Researcher: The target is the bacterial cation tolerance protein CutA: MVALTTLGDPAQARQLVQRLVDQRLIACGTILPGAASVYRWQGKVREEAEVVVLLKTPMARWDALKAAVEAHHPYQVPELLALPVVAGLERYLDWVSSETS

The starting antibody Fv, its heavy chain (HC) and light chain (LC) each numbered sequentially, is: VH: QVQLVQSGAEVKKPGASVKVSCKAFGYTFTKSYMHWVRQAPGQGLEWVGWIDPDDGDTNYAQKFQGRVTMTRDTSISTAYMELSRLRSDDTAVYYCARSHGSSRPNIYLDYWGQGTMVTVSS VL: DIQMTQSPSSVSASVGDRVTIACRASQSISKMLNWYQQRPGKAPQLLIYAAEWLHSGVPSRFSGSGSGTDFTLTINSLQPEDFATYYCQQSYELPLTFGGGTKLEIK

Folding the sequences together gives this model.
């Protein structure tokens, strides 16, 4: 699967991704700077610059990944969405499984 | 370089009002909340309230409700706190401090002004 | 209102020591706990946010941990500039509330 999360800046993103890789909860985290998020919070529409992070890991690791993000993500209500991978290059998928076992 | 520069020390008599200013530099003033925190001599920190500079919305700690007014002037990136009906126990250093970004929900005060001493004596 | 209790109220230590400061919330605040350092005559400065995240420019000898009601600030290898008062603050709900402070003094 690809899990989607967001953070406030690239340094926060690198720090979270490094922790998740070190714990073998993800094989890879891809950090995409330059996003803008528009949302409603406490009755007001807000706009913020954010960093999007794509986390690559097997579906079987979801509960462990969710627990780690809840524990360590700096937001009170972090975004974490699971996107199932319907097809991928087999060598890549095997690598993802081997780095998260 | 975020910087918050406050107005100078004030000496007031009981029953008077004081208005402290806080000028912001180095960031978009309307995208962060401005908080006011006070510290009586030799004491800890006490939250007074915040203002959203974008729309002027405010939230005050209950003990200050009815005596404090927080305002801002976005054209000069300046926040104000006015405290009325001053008492001797309002003697404190008053700090402005911004919260990190306007993004929810983890409020931490990442940059502080130098503080403004307000002395209330008869 | 959420009450924050710090312990100890003061601690005496030597340069190079490891110091641990505790902070307890009157109810669960998840990880919404921040730490500030205040040197004499100066404004407070943010050290740690969200229980464990170091603010920009804060030395790595500072670390934070905890979740729920019990939190700690640890200073490894104490330096002369670390002699100050330390405050915890919850950000789970308004009003924001601070601990009573822990004064760290040279032994």
């Amino acid at each position: 699967m690809v899990a989607l999360t967001t953070l406030g800046d690239p340094a926060q993103a690198r720090q979270l991704v490094q922790r998740l890789v070190d714990q073998r909860l993800i094989a890879c985290g891809t950090i995409l700077p330059g996003a803008a998020s528009v949302y409603r919070w406490q009755g007001k529409v807000r706009e913020e610059a954010e960093v999007v992070v794509l986390l690559k890991t097997p579906m079987a690791r979801w509960d462990a990944l969710k627990a780690a993000v809840e524990a360590h993500h700096p937001y009170q209500v972090p975004e974490l969405l699971a996107l199932p991978v319907v097809a991928g290059l087999e060598r890549y998928l095997d690598w993802v499984s081997s780095e998260t076992s | 370089q975020v910087q918050l520069v406050q107005s100078g020390a004030e000496v007031k008599k009981p029953g008077a009002s004081v208005k402290v200013s806080c000028k912001a530099f180095g960031y978009t003033f309307t995208k962060s909340y401005m908080h006011w925190v006070r510290q009586a001599p030799g004491q800890g920190l006490e939250w007074v309230g915040w203002i959203d500079p974008d729309d002027g919305d405010t939230n005050y700690a209950q003990k200050f409700q009815g005596r404090v007014t927080m305002t801002r002037d976005t054209s000069i990136s300046t926040a104000y706190m006015e405290l009325s009906r001053l008492r001797s126990d309002d003697t404190a250093v008053y700090y402005c401090a911004r919260s990190h970004g306007s993004s929810r929900p983890n409020i931490y005060l990442d940059y502080w002004g130098q503080g403004t001493m307000v002395t209330v004596s008869s | 209102d959420i009450q924050m209790t710090q312990s100890p109220s003061s601690v005496s230590a030597s340069v190079g020591d490891r110091v641990t400061i505790a902070c307890r919330a009157s109810q669960s605040i998840s990880k919404m706990l921040n730490w500030y350092q205040q040197r004499p005559g100066k404004a407070p400065q943010l050290l740690i946010y969200a229980a464990e995240w170091l603010h920009s420019g804060v030395p790595s000898r500072f670390s934070g941990s905890g979740s729920g009601t019990d939190f700690t600030l640890t200073i490894n290898s104490l330096q002369p500039e670390d002699f100050a008062t330390y405050y915890c603050q919850q950000s789970y709900e308004l009003p924001l509330t601070f601990g009573g402070g822990t004064k760290l003094e040279i032994k």

Modeller: All structures and binding changes here are computed predictions, and none is confirmed by measurement.

Researcher: LC Tyr92, in CDR-L3, only grazes target Gln76. Tell me what LC Tyr92 to Asp does to affinity.

Modeller: It leaves predicted affinity about unchanged, so the parent stays. Asp hydrogen-bonds to target Gln76 through its backbone, which suggests the side chain matters little.

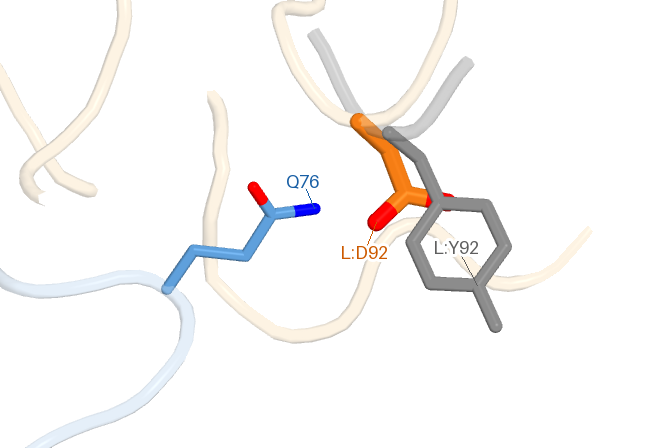
LC Tyr92 to Asp, with the old side chain gray, the new one orange and target Gln76 blue. Throughout, dashed lines are the polar contacts of just the one model drawn; the description keeps to bonds found in a majority of the models.

Researcher: LC Lys31, in CDR-L1, hydrogen-bonds to the backbone of target Glu70 and His73. What's the verdict on LC Lys31 to Asp?

Modeller: Unfavourable, with far weaker predicted binding and no reliable pose. Lysine can donate hydrogen bonds to backbone carbonyls, whereas a carboxylate probably repels them.

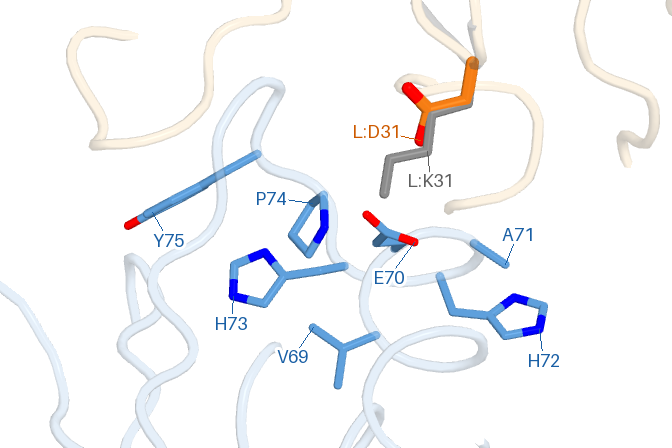
LC Lys31 to Asp, laid onto the parent's pose, near target Glu70 and His73.

Researcher: LC Trp53, in CDR-L2, rests against target Gln12, Gln15, Leu16 and Pro74 and hydrogen-bonds to the His72 backbone. Does the LC Trp53 to Thr variant bind less or more avidly than the parent?

Modeller: Less avidly, by prediction. Its placement is uncertain, but threonine is probably too small to cover the surface the indole spans.

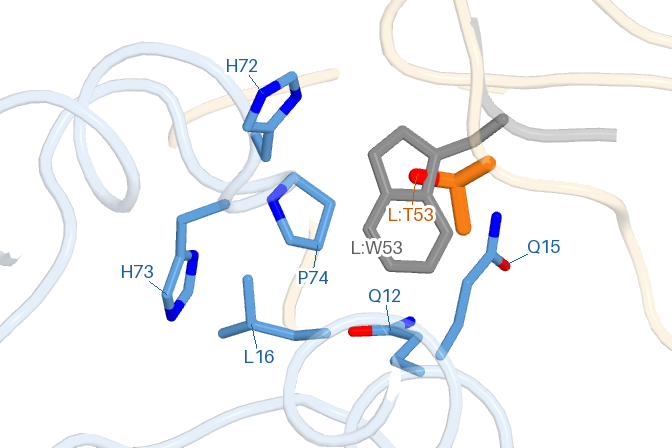
LC Trp53 to Thr, with target Gln12, Gln15, Leu16, His72 and Pro74.

Researcher: HC Tyr33, in CDR-H1, lies against target Arg46 and hydrogen-bonds to it. What does HC Tyr33 to Glu do to affinity?

Modeller: Computed affinity hardly moves, and tyrosine stays. Glutamate forms a salt bridge with target Arg46, which may just offset the lost contacts.

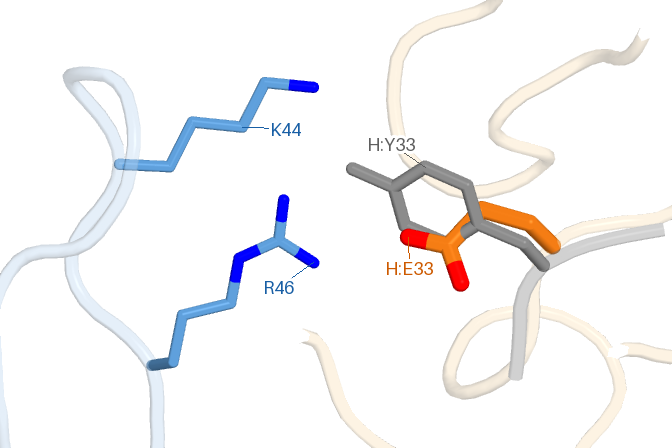
HC Tyr33 to Glu, with target Lys44 and Arg46.

Researcher: HC Pro105, in CDR-H3, sits against target Tyr75. What's the verdict on HC Pro105 to Leu?

Modeller: Favourable: predicted binding improves, and this becomes the parent. Leucine touches target Glu48 as well as Tyr75, and HC Arg104 gains a backbone-to-backbone hydrogen bond with target Gln76. Removing proline's constraint may let the loop settle more closely.

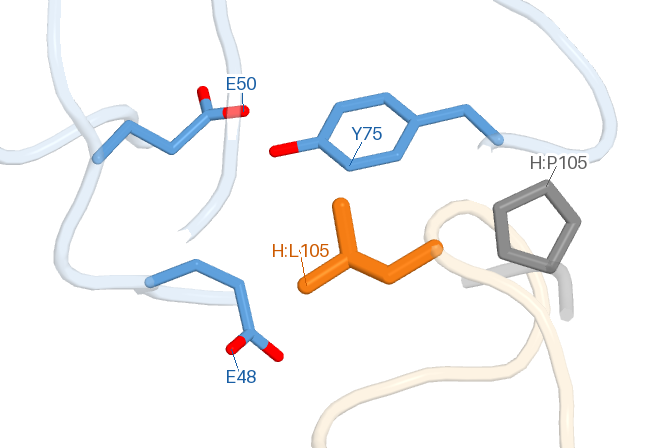
HC Pro105 to Leu, the old binder laid onto the new pose, with target Glu48, Glu50 and Tyr75.

Researcher: HC Arg104 contacts target Tyr39, Trp41 and Gln76 and salt-bridges Glu50. HC Leu105 touches target Glu48 and Tyr75, LC Met32 meets target Tyr75 and Gln76, and LC Trp53 covers its patch around target Pro74. With HC Arg104 to His, HC Leu105 to Tyr, LC Met32 to Ser and LC Trp53 to Leu, is binding less or more avid?

Modeller: Far less avid in the prediction, with no trustworthy pose. Losing the arginine's charge and the tryptophan's broad face plausibly hurts, but the mutations' effects can't be separated.

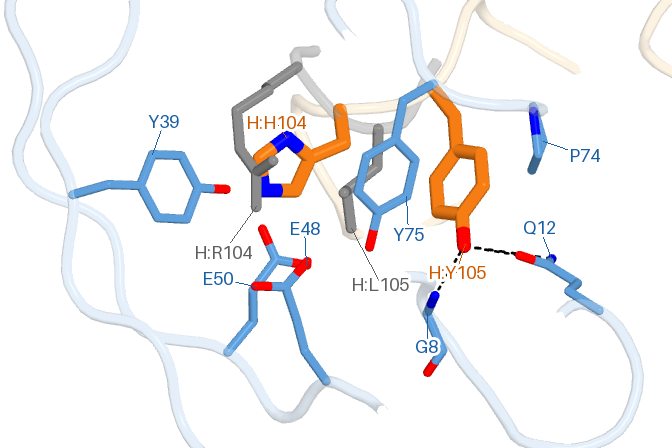
HC Arg104 to His and Leu105 to Tyr, with target Tyr39, Glu48, Glu50 and Tyr75.

Researcher: HC Asp52, in CDR-H2, salt-bridges target Lys44 and Arg46. HC Ser103, beside HC Arg104, hydrogen-bonds to target Trp41, and LC Ala50 touches target Pro74. What do HC Asp52 to Asn, HC Ser103 to Arg, HC Arg104 to Lys and LC Ala50 to Glu do to affinity?

Modeller: They lower predicted affinity sharply, leaving no dependable structure. Neutralising an acid between basic residues could contribute, as could pushing a charge against target Pro74.

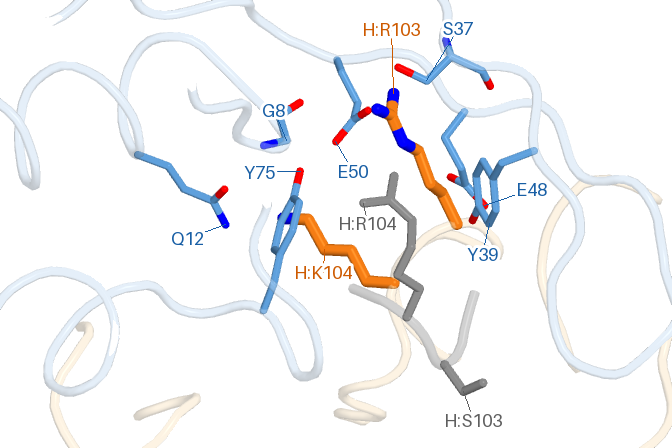
HC Arg104 to Lys and Ser103 to Arg, laid onto the parent's pose, with target Tyr39, Glu48 and Glu50.

Researcher: HC Asp52 holds those salt bridges, while HC Asn106 brushes target Pro74 and Gln76. Framework residue LC Tyr49 contacts target Gln12 and Pro74, and LC Glu52 bonds to target Arg19 and His72. What's the verdict on HC Asp52 to Phe, HC Asn106 to Leu, LC Tyr49 to Trp and LC Glu52 to Leu?

Modeller: Unfavourable, with much weaker modelled binding. The new contacts are unresolved, but hydrophobic side chains cannot replace either acid's salt bridges, a likely cost.

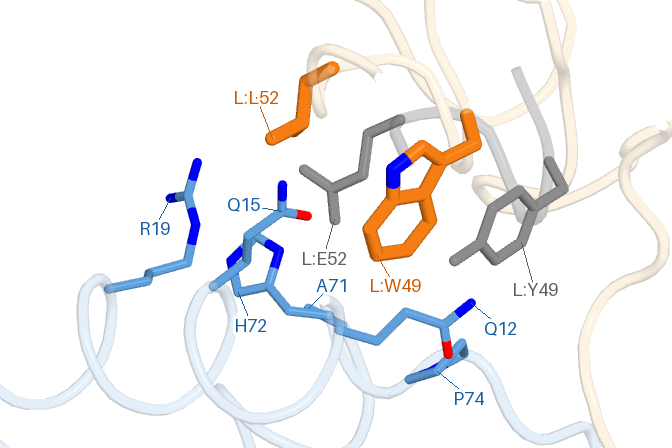
LC Tyr49 to Trp and Glu52 to Leu, with target Gln12, Arg19, His72 and Pro74.

Researcher: LC Ala51, in CDR-L2, makes no lasting target contact. Does the LC Ala51 to Lys variant bind less or more avidly?

Modeller: More avidly, as predicted here, and it becomes the parent. Lysine hydrogen-bonds to the backbone of target Ala71. LC Lys31 stops touching that alanine but bonds to the backbone of target Tyr75. A long donor seems to reach a carbonyl that was going unused.

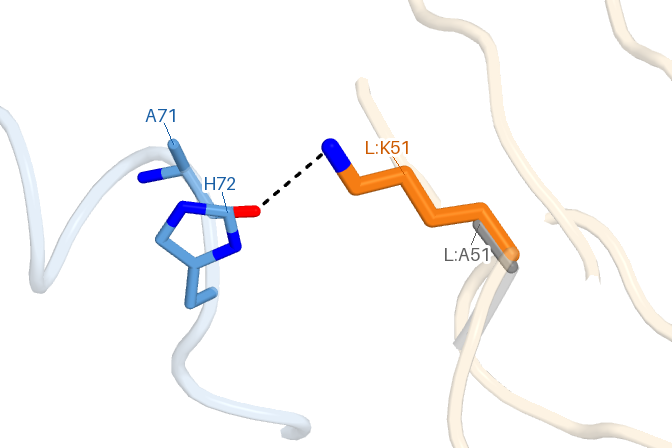
LC Ala51 to Lys, with target Ala71 and His72.

Researcher: LC Tyr92 still just skims target Gln76. Tell me what LC Tyr92 to His does to affinity.

Modeller: Expected affinity is about the same, so the parent stands. Histidine makes the backbone bond to target Gln76 that aspartate does, and LC Met32 gains contact with target Tyr75. The position appears tolerant.

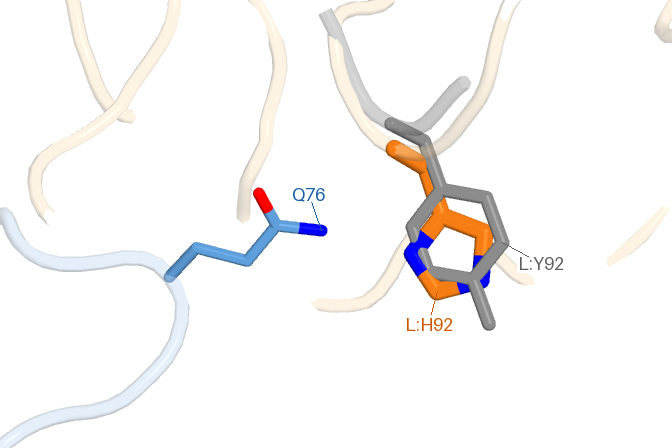
LC Tyr92 to His, with target Gln76.

Researcher: HC Leu105 meets target Glu48 and Tyr75, LC Glu52 holds target Arg19 and His72, LC His55 has no stable partner, and LC Tyr92 grazes target Gln76. What's the verdict on HC Leu105 to Pro with LC Glu52 to Asp, His55 to Gln and Tyr92 to Asp?

Modeller: Unfavourable: predicted binding is far weaker. LC Asp52 keeps target Arg19 but loses His72, and HC Pro105 keeps only target Tyr75. Some hydrogen bonds appear elsewhere, but HC Arg104 loses its backbone pairing with target Gln76 and Val77. That fits proline constraining the loop, though the shorter acid may share the blame.

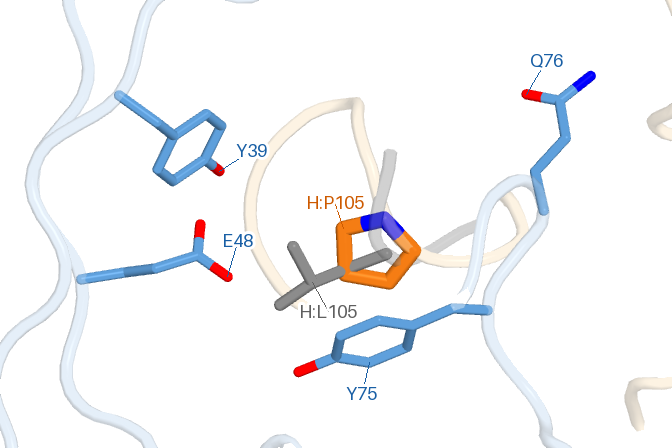
HC Leu105 to Pro, with target Glu48, Tyr75 and Gln76.

Researcher: HC Ser32 has no consistent contact, HC Ser102 hydrogen-bonds to target Tyr39, and HC Leu105 and LC Tyr92 sit as before. With HC Ser32 to Arg, HC Ser102 to Gly, HC Leu105 to Arg and LC Tyr92 to Asp, is binding less or more avid?

Modeller: More avid, by prediction, making this the parent. HC Arg32 still lacks a partner, and HC Arg105 lies against target Tyr75. The backbones of HC Gly102, Ser103 and Arg104 bond to target Arg46, Trp41 and Tyr39 respectively, and that of LC Asp92 to target Gln76. Glycine's flexibility may help the loop refit, but no single mutation can take the credit.

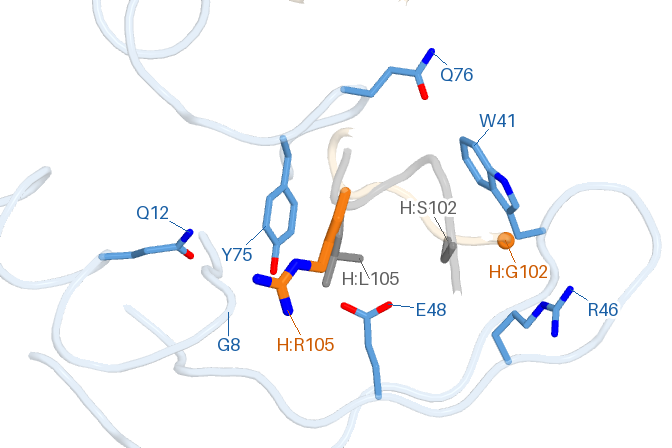
HC Leu105 to Arg and Ser102 to Gly, with target Trp41, Arg46, Glu48 and Tyr75.

Researcher: HC Asp52 pairs with target Lys44 and Arg46. What does HC Asp52 to Lys do to affinity?

Modeller: It lowers computed affinity. Lysine puts positive charge beside target Arg46, and HC Asp57 no longer rests against target Lys44. Repulsion and lost salt bridges probably outweigh new hydrogen bonds in CDR-H3.

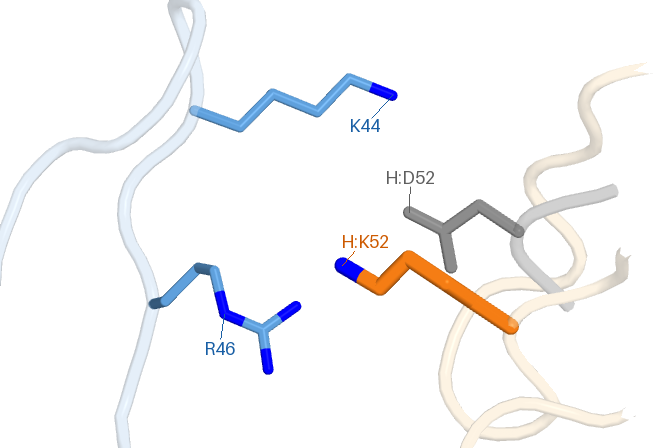
HC Asp52 to Lys, with target Lys44 and Arg46.

Researcher: HC Asp57 salt-bridges target Lys44, the HC Gly102 and Ser103 backbones bond to target Arg46 and Trp41, and LC Glu52 holds target Arg19 and His72. What's the verdict on HC Asp57 to Leu, HC Gly102 to Gln, HC Ser103 to Tyr and LC Glu52 to Arg?

Modeller: Unfavourable, with a large predicted loss. HC Gln102 reaches target Tyr39 and Glu48, and HC Tyr103 lies on target Tyr39 and Trp41, but HC Arg104 loses both rings. HC Leu57 gives up the salt bridge, and LC Arg52 faces target Arg19. Broken charge pairing is probably part of the cause.

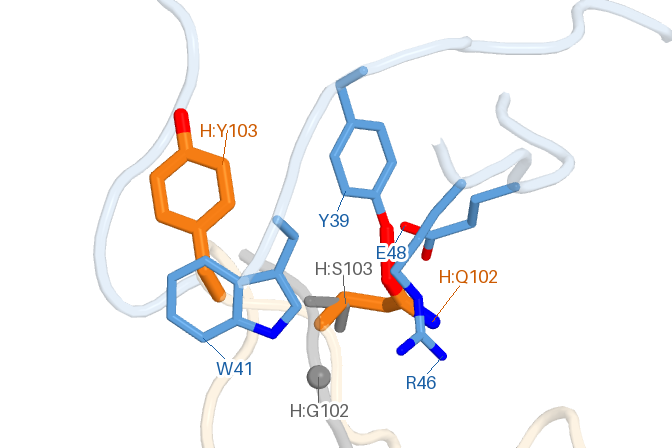
HC Gly102 to Gln and Ser103 to Tyr, with target Tyr39, Trp41, Arg46 and Glu48.

Researcher: HC Asp57 and Gly102 engage target Lys44 and Arg46, while LC Tyr49 hydrogen-bonds to target Gln12 and LC Ala50 touches target Pro74. With HC Asp57 to Gly, HC Gly102 to Asp, LC Tyr49 to Leu and LC Ala50 to Leu, is binding less or more avid?

Modeller: Far less avid in the model. HC Asp102 bonds to target Trp41 and Arg46, and LC Leu50 meets target Pro74 and Tyr75. However, HC Gly57 loses target Lys44, LC Leu49 scarcely reaches target Gln12, and HC Arg104 loses hydrogen bonds. Those losses may outweigh the gains.

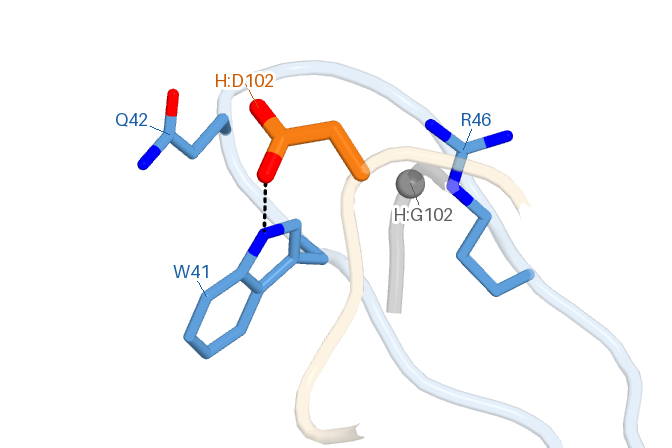
HC Gly102 to Asp, with target Trp41, Gln42 and Arg46.

Researcher: Which design is best overall?

Modeller: The one carrying HC Ser32 to Arg, Ser102 to Gly and Pro105 to Arg, plus LC Ala51 to Lys and Tyr92 to Asp. It is predicted to bind far better than the start, with moderate confidence in its interface: VH: QVQLVQSGAEVKKPGASVKVSCKAFGYTFTKRYMHWVRQAPGQGLEWVGWIDPDDGDTNYAQKFQGRVTMTRDTSISTAYMELSRLRSDDTAVYYCARSHGGSRRNIYLDYWGQGTMVTVSS VL: DIQMTQSPSSVSASVGDRVTIACRASQSISKMLNWYQQRPGKAPQLLIYAKEWLHSGVPSRFSGSGSGTDFTLTINSLQPEDFATYYCQQSDELPLTFGGGTKLEIK

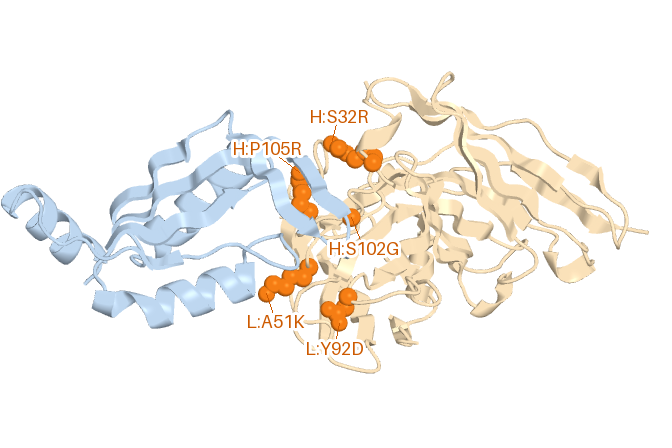
The final complex, target pale blue and binder pale orange, with side chains that differ from the start as orange spheres.

Researcher: What does this target want from a binder?

Modeller: The predictions favour acids facing its basic residues: HC Asp52, Asp55 and Asp57 around target Lys44 and Arg46, and LC Glu52 at target Arg19. Of these, only HC Asp52 is varied alone. They also favour lysine donors at LC 31 and 51 for the target backbone from Glu70 to Tyr75, and a broad aromatic at LC 53.

In CDR-H3, they favour keeping HC Arg104 against target Tyr39, Trp41 and Glu50, with leucine or arginine at HC 105 and perhaps glycine at HC 102, though much of that rests on combined mutations. HC 33 and LC 92 appear more forgiving. The predictions argue against proline at HC 105, shrinking LC Trp53, an acid at LC 31, and removing or reversing the paired charges.